# Side-chain replacements in a minibinder against a phage protein

The target was a phage protein, or possibly one domain of it: MCSAYNEPSFSERVQCYISRKEEIEAEYKSKMKALNEEAAADIIANCPIKVGDVYVTESNNAWGVKRQYYKVAKLEANVDGTVVAYGYKRKLDKTWGKRDNIFMFVASIYNDFNIKKFTKVENYDS

The starting minibinder was: GFSEEEEEDDDKMNKDELMLVIEMMKDGMEIIKNSNNPHERRSALRAIEILMPVLREYMEELAQ

In silico complex, binder last:
């Protein structure tokens, strides 16, 4: 390399610092993503809530009891101990709706995945 | 009839489901306020963060 004339300018050095910062941020994000994916898989595997499970909610009014059925289509977990369930909503003709990402509930490891107002329906397909 | 109360589109959140979301948010807030376990409080905060866009989606559907 030639003399000091080839040394980076101040603005070029600043650009280098920005690039190094971006590389560190990318590495951090990659490692955090891997950790979150590992934790999520472990939490889901040990969660009593399973894809395919059917839940029912009940609401009461002066005219009687109204029931709504949901089937878990997917679970998303986070290292903070939360599990989100998304699913299908049952139609009046008792077939499942087309949308598979209707929000159902958020559950937590810290209360043993207790889900208020949602009751698991055992043997729905039996 | 009872169209608003019966939910005319099975894929849309209805009034009863909105109330469940609100109840879940209230439960999360109580945990944040009262729990002595910082991990439980953080988990409850996360639950509220997940519930807020769900609530927004419902309110936007009502506004159309």
């Amino acid at each position: 390399m030639c003399s000091a004339y080839n040394e980076p300018s101040f603005s070029e050095r600043v650009q280098c610092y920005i690039s190094r910062k971006e590389e560190i941020e990318a590495e951090y994000k990659s490692k955090m993503k891997a950790l979150n994916e590992e934790a999520a898989a472990d939490i889901i595997a040990n969660c009593p809530i399973k894809v395919g499970d059917v839940y029912v909610t009940e609401s009461n009014n002066a005219w009687g009891v109204k029931r709504q059925y949901y089937k878990v289509a997917k679970l998303e977990a986070n290292v903070d101990g939360t599990v989100v369930a998304y699913g299908y909503k049952r139609k009046l003709d008792k077939t499942w709706g087309k949308r598979d990402n209707i929000f159902m509930f958020v559950a937590s490891i810290y209360n043993d995945f207790n889900i208020k107002k949602f009751t698991k329906v055992e043997n729905y397909d039996s | 009839g009872f169209s608003e109360e019966e939910e005319e589109d099975d894929d849309k959140m209805n009034k009863d489901e909105l109330m469940l979301v609100i109840e879940m948010m209230k439960d999360g807030m109580e945990i944040i306020k009262n729990s002595n376990n910082p991990h439980e409080r953080r988990s409850a905060l996360r639950a509220i963060e997940i519930l807020m866009p769900v609530l927004r989606e419902y309110m936007e559907e009502l506004a159309q």

Every structure and binding outcome here was computed, not measured.

## Step 1: E40S+A47G

Modeling suggested that, upon E40S+A47G, the binder lost affinity for the target. In the binder's second helix, E40 had rested against target Y110 and A47 against target V106. The smaller residues only grazed those partners, and binder E57 lost its salt bridge to target R99. Thinner packing was a plausible cause, though glycine can also loosen a helix. The starting sequence remained the working design.

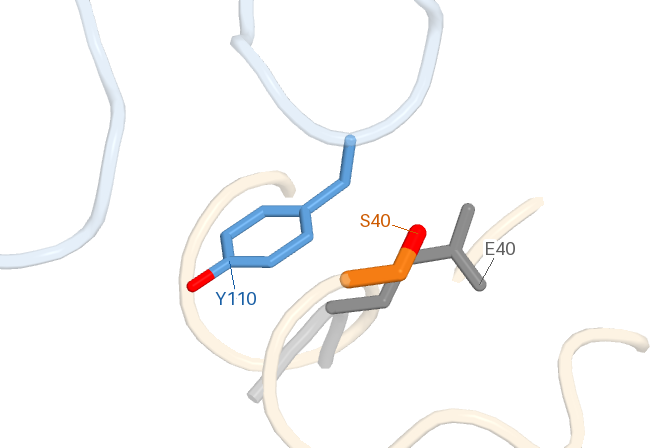
E40S beside target Y110, with the old side chain in gray, the new one in orange and the target in blue. In every panel, a dashed line is a polar contact in that particular model; only those that persist from model to model count as bonds in the text.

## Step 2: G28N

The predicted outcome of G28N for engagement of the target was an improvement. Neither residue at this first-helix position made a steady target contact, although binder R46 gained packing against target N78. Replacing flexible glycine may have steadied the helix, but the local contacts offered no explanation. G28N joined the working design.

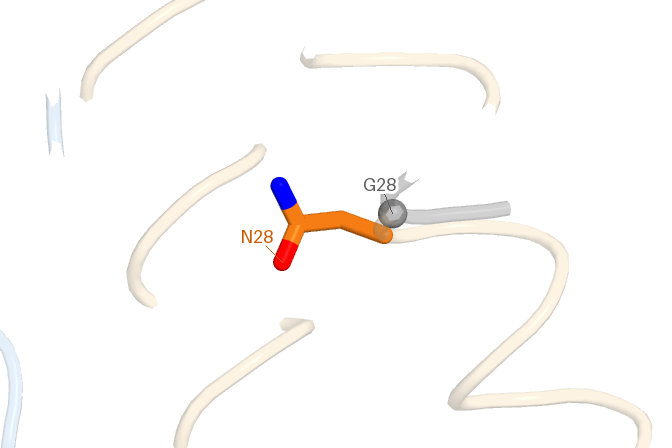
G28N, with no target residue near enough to be shown.

## Step 3: E57Q

The E57Q variant was expected to bind the target about as well as the working design. Removing this second-helix charge reduced the salt bridge with target R99 to a faint contact, while binder E6 came to rest against target L92. The bridge appeared dispensable, and the replacement was not kept.

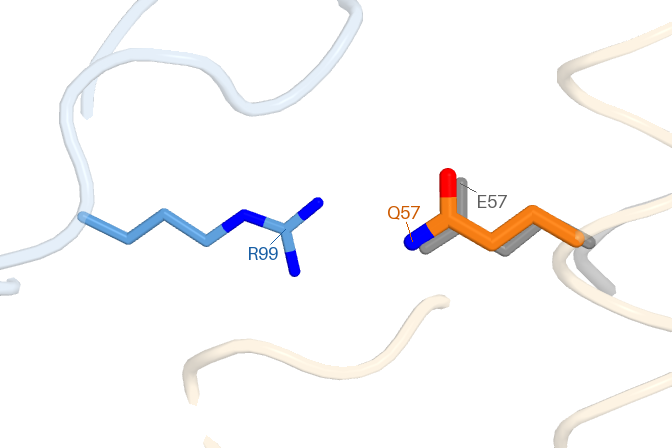
E57Q near target R99.

## Step 4: E5L+D16L

With E5L+D16L, the binder lost modeled affinity. In the binder's N-terminal loop, E5 had leaned on target K66, whereas L5 only brushed target R67. In the first helix, D16 had hydrogen-bonded to target S59, which a leucine side chain cannot do. This polar patch may suit leucine poorly, but the two effects were not separated. Both replacements were dropped.

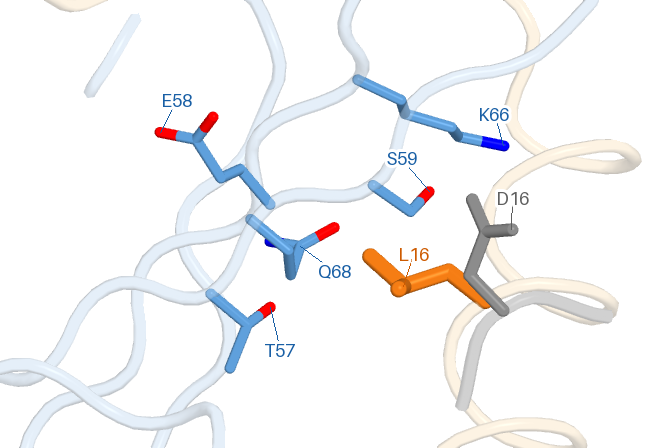
D16L among target T57, E58, S59, K66 and Q68.

## Step 5: E17D

The computed outcome of E17D was a large loss in engagement. This first-helix residue kept its hydrogen bond to target Y70 and salt bridge to target K89, but no longer lay against Y70. Binder K12 and D16 also lost their hydrogen bonds to target K89 and S59, respectively. Reaching the same partners with a shorter side chain may have pulled the neighbors out of place. E17 stayed.

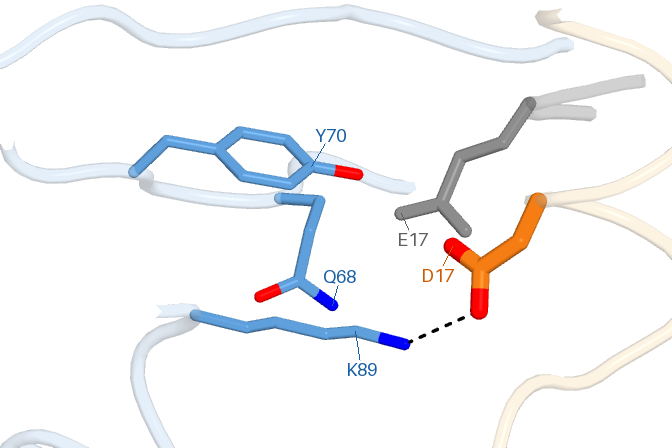
E17D beside target Q68, Y70 and K89.

## Step 6: E6L+E17W

The E6L+E17W variant was predicted to bind far less tightly than the working design. It could not be placed reliably on the target, so its contacts were unknown. Binder loop residue E6 had no steady partner, whereas E17 had engaged target Y70 and K89. That made the bulky, uncharged tryptophan the likelier culprit, without proving it. Neither replacement was kept.

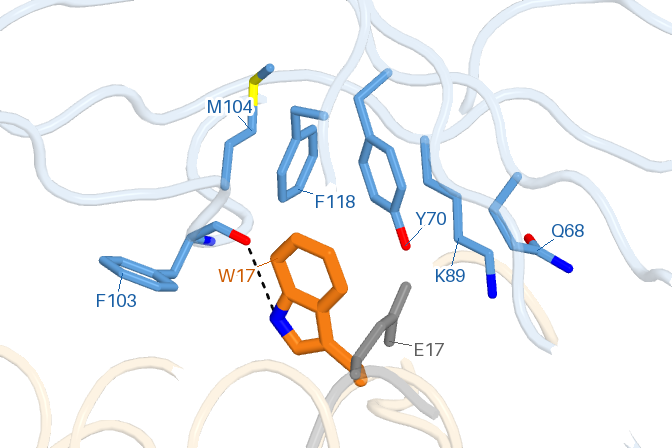
E17W with target Q68, Y70, K89, F103, M104 and F118.

## Step 7: M24I+E57K

Modeling indicated that M24I+E57K cost the binder affinity. First-helix M24 had spanned target F103 and F105, but the shorter, branched isoleucine reached only F103. Binder K57 could not pair with the like-charged target R99. The binder shifted, gaining links to target K117 and the F103 backbone while losing hydrogen bonds to target K89 and S59. Either replacement could have driven the shift, and both were discarded.

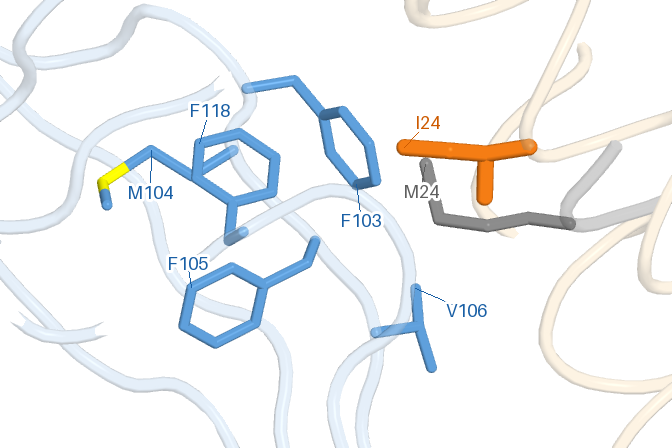
M24I near target F103, M104, F105, V106 and F118.

## Step 8: D10P+E61D

For D10P+E61D, the predicted outcome was improved engagement. Binder loop residue D10 had hardly met the target, while proline nestled against target K91 and G97. Binder D11 gained hydrogen bonds to the backbone of target K98 and R99, and binder E8 a salt bridge to target K66, although binder D16 lost some packing.

Proline restricts the backbone and may have held the loop in a useful shape. Position 61, in the second helix, had no steady partner before or after, but a contribution from it could not be excluded. Both replacements entered the working design.

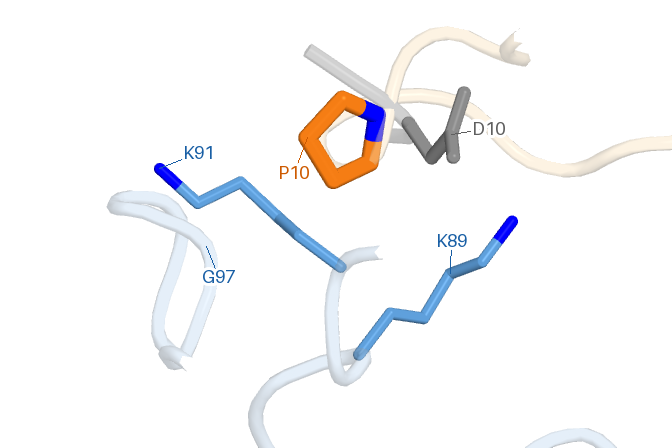
D10P beside target K89, K91 and G97.

## Step 9: E57D

The E57D variant was expected to bind about as tightly as the new working design. The shorter acid no longer reached target R99, again suggesting that this salt bridge added little. E57 was retained.

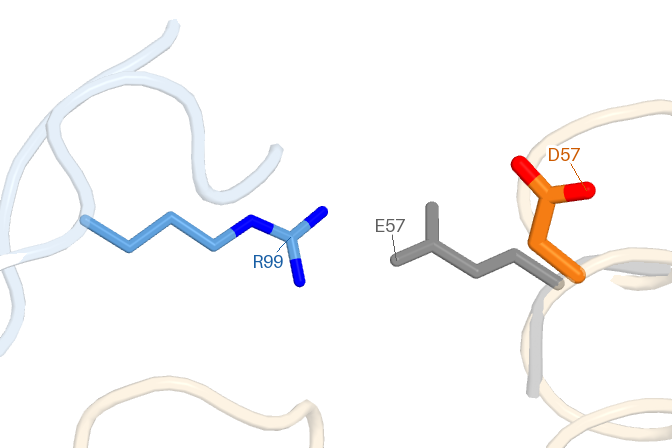
E57D near target R99.

## Step 10: D27G+A47M

Upon D27G+A47M, modeled affinity fell sharply. Glycine removed the first helix's packing and salt bridge with target K116. Methionine extended beyond target V106 to A107, S108 and N111, yet binder L20, E23 and E40 lost contacts with target T57, K117 and Y110, respectively. The bulkier residue may have wedged the surfaces apart, or glycine may have weakened its helix. The pair was set aside.

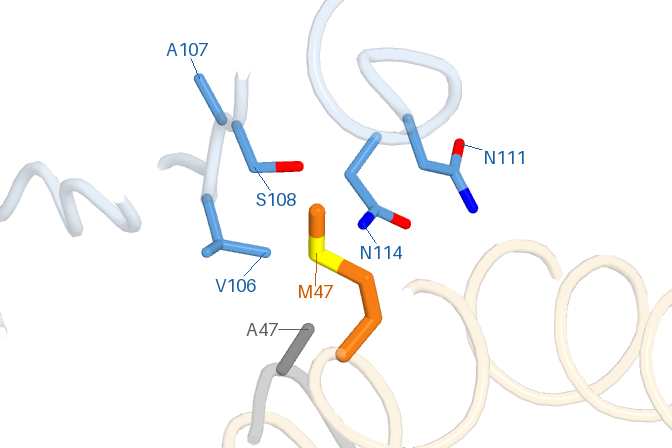
A47M among target V106, A107, S108, N111 and N114.

## Step 11: E8I+D16Q

The predicted result of E8I+D16Q was a loss of engagement. Both binder acids had formed salt bridges with target K66. Isoleucine found no steady partner, and glutamine touched target S59 without the former hydrogen bond. Negative charge near that lysine probably helped, though neither acid was tested alone. Both stayed.

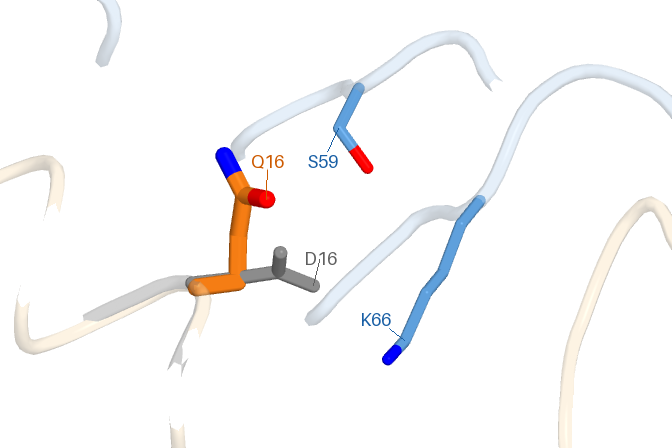
D16Q beside target S59 and K66.

## Step 12: D11P+K12E

The D11P+K12E variant was computed to bind much less tightly than the working design. Binder D11 had gripped target K98 and R99 through side-chain and backbone hydrogen bonds, while the backbone of binder K12 bonded to target K89. Afterward the partners were swapped: P11 bonded to K89, and E12 formed a salt bridge with R99. The loop seemed to have slipped out of register, also losing contacts with target L92 and K66. Neither replacement was adopted.

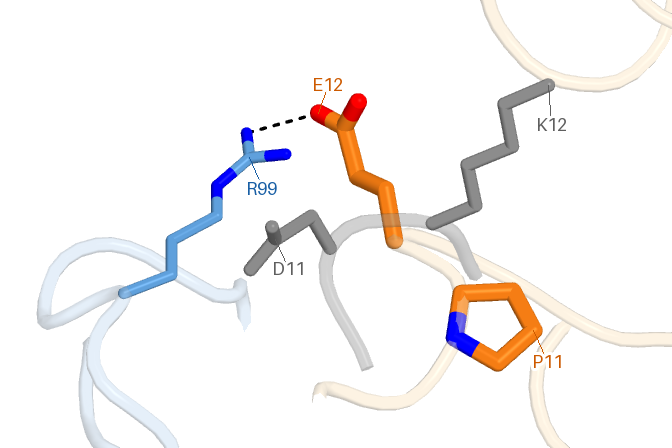
D11P+K12E near target R99, with the old binder overlaid on the new pose.

## Step 13: I50V

Modeling suggested that the binder retained its affinity upon I50V. Valine sat against target V84 as isoleucine had, so this hydrophobic contact on the second helix apparently did not need the extra carbon. The working design kept I50.

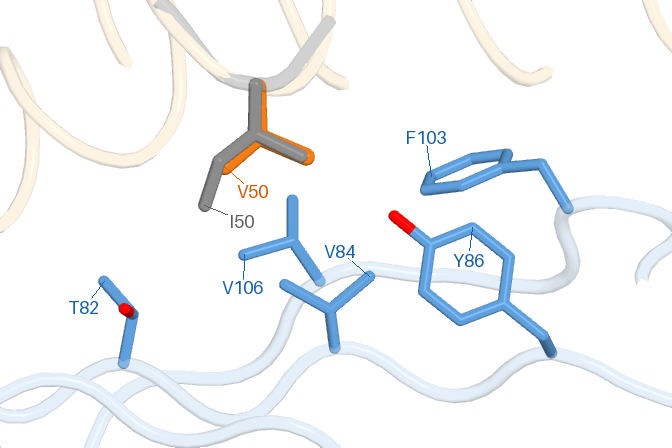
I50V among target T82, V84, Y86, F103 and V106.

## Step 14: R46Q+L51M

The modeled outcome of R46Q+L51M was weaker engagement. On the second helix, glutamine still met target N78 and D80, but lost T82 and offered no positive charge to the acidic D80. Methionine kept target F103 but lost V106. Binder R42 and S43 also gave up contacts with target D80. Lost charge, poorer hydrophobic fit or both could have been responsible, and the pair was dropped.

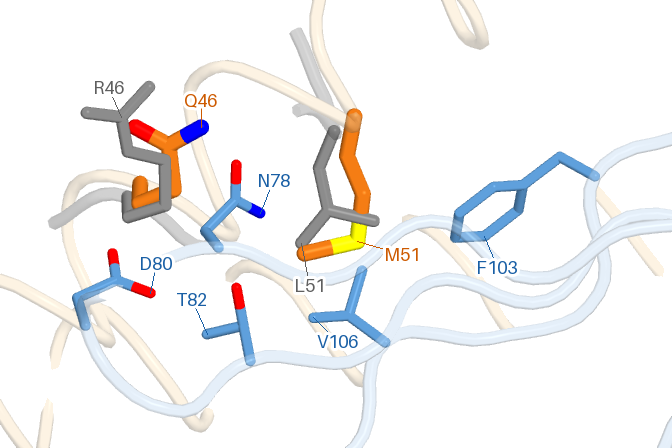
R46Q+L51M with target N78, D80, T82, F103 and V106.

## Step 15: E5D+E17D

The E5D+E17D variant was predicted to bind about as well as the working design. Binder position 5 lost only glancing contacts with target W63 and K66. Binder D17 lost packing but kept its polar links to target Y70 and K89, and both it and binder N14 gained hydrogen bonds to target Q68. Those bonds, or the altered loop, may have cushioned a shortening that had been costly in step 5. Neither replacement was carried forward.

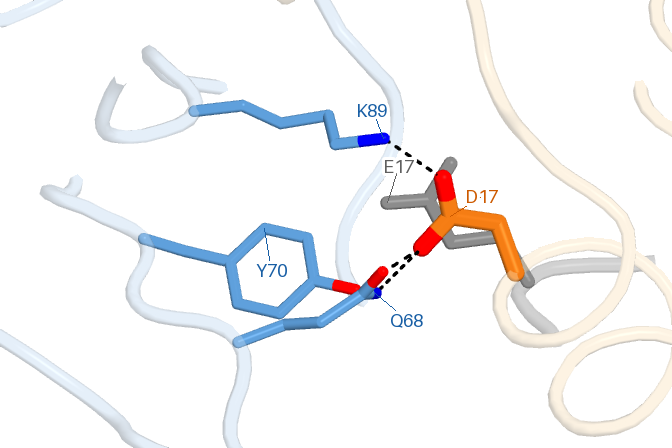
E17D with target Q68, Y70 and K89.

## Step 16: E5L+S43Q

With E5L+S43Q, the binder roughly held its modeled affinity. Binder L5 had no steady partner. On the second helix, Q43 preserved serine's hydrogen bond to the target D80 backbone and added one to target S108, along with more packing. However, binder E23, H39 and R42 lost contacts, perhaps canceling the gains. The working design was unchanged.

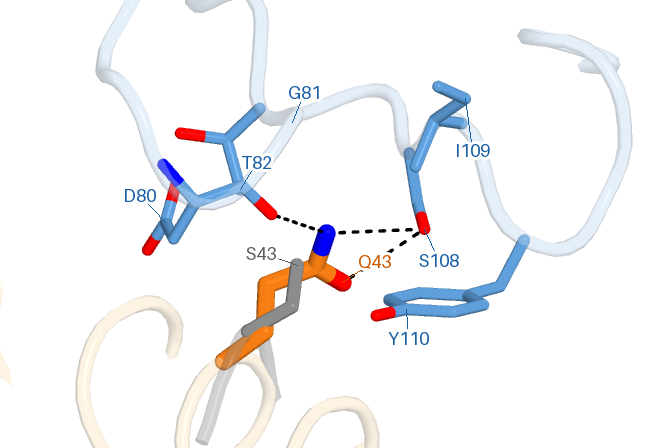
S43Q among target D80, G81, T82, S108, I109 and Y110.

## Step 17: N14L

The predicted outcome of N14L was a large loss of engagement. Binder loop residue N14 had only skimmed target K66, Q68 and K89, yet the variant had no dependable bound arrangement. Such light contacts did not explain the result. Asparagine often caps the start of a helix and may have done so here. N14 stayed.

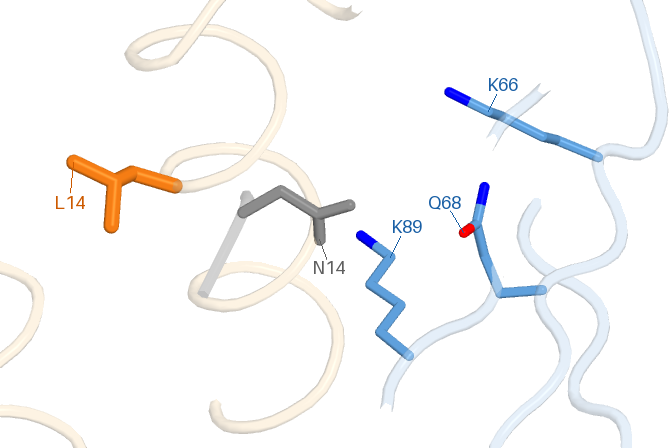
N14L near target K66, Q68 and K89.

## Step 18: D9E+E17D

The D9E+E17D variant was expected to bind less tightly than the working design. Binder position 9 lost a faint contact with target K89. Binder D17 and N14 bonded to target Q68 as in step 15, so those bonds did not guarantee compensation. This time binder E8 and K12 lost their links to target K66 and K89, suggesting that tolerance of D17 depended on the loop staying attached. Both replacements were discarded.

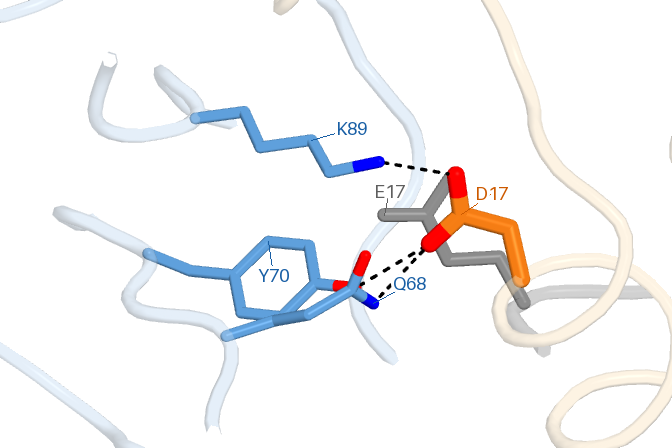
E17D alongside target Q68, Y70 and K89.

## Step 19: R46K

Modeling indicated that affinity was retained upon R46K. Lysine lay against target N78, D80 and T82 just as arginine had, so either long, positive side chain seemed to suit this second-helix site. R46 was kept.

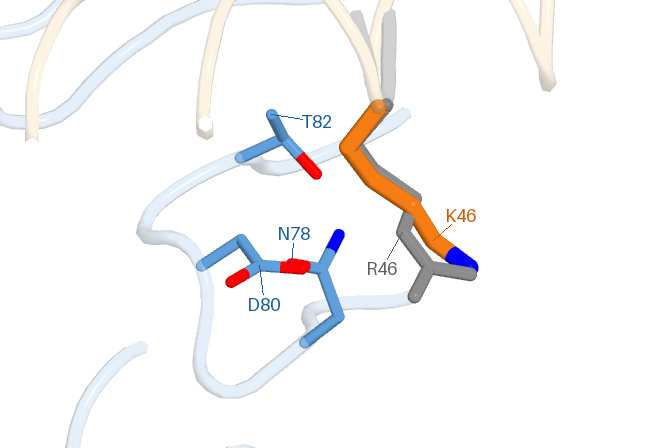
R46K beside target N78, D80 and T82.

## The final design: D10P+G28N+E61D

The best design overall carried D10P+G28N+E61D. It was predicted to bind far better than the start, with a confidently modeled interface.

Its sequence was: GFSEEEEEDPDKMNKDELMLVIEMMKDNMEIIKNSNNPHERRSALRAIEILMPVLREYMEDLAQ

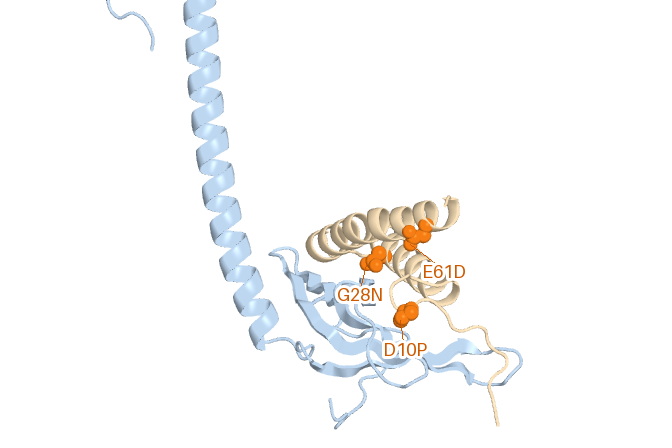
The final complex, with the target in pale blue, the binder in pale orange and the D10P, G28N and E61D side chains as orange spheres.

## What this target wants from a binder

The predictions favored a well-anchored binder loop, with P10 against target K91 and G97, D11 bonded to the target backbone at K98 and R99, and N14 preserved. They also favored acids at binder positions 8 and 16 near target K66, and glutamate at 17 for target Y70 and K89. Aspartate at 17 was at best neutral.

Along the helices, binder V21, M24, A47, I50, L51 and V54 covered the hydrophobic patch formed by target V84, F103, F105 and V106. Around it, the models favored an acid at binder position 27 facing target K116, a long positive side chain at 46 facing target D80, and asparagine over glycine at 28. Valine at 50 was tolerated, as was losing the salt bridge at 57.

The predictions argued against leucine at binder position 14. Less certainly, because the replacements came in pairs, they also disfavored proline at 11, hydrophobic residues at 16 or 17, extra bulk at 47 and new glycines in either helix.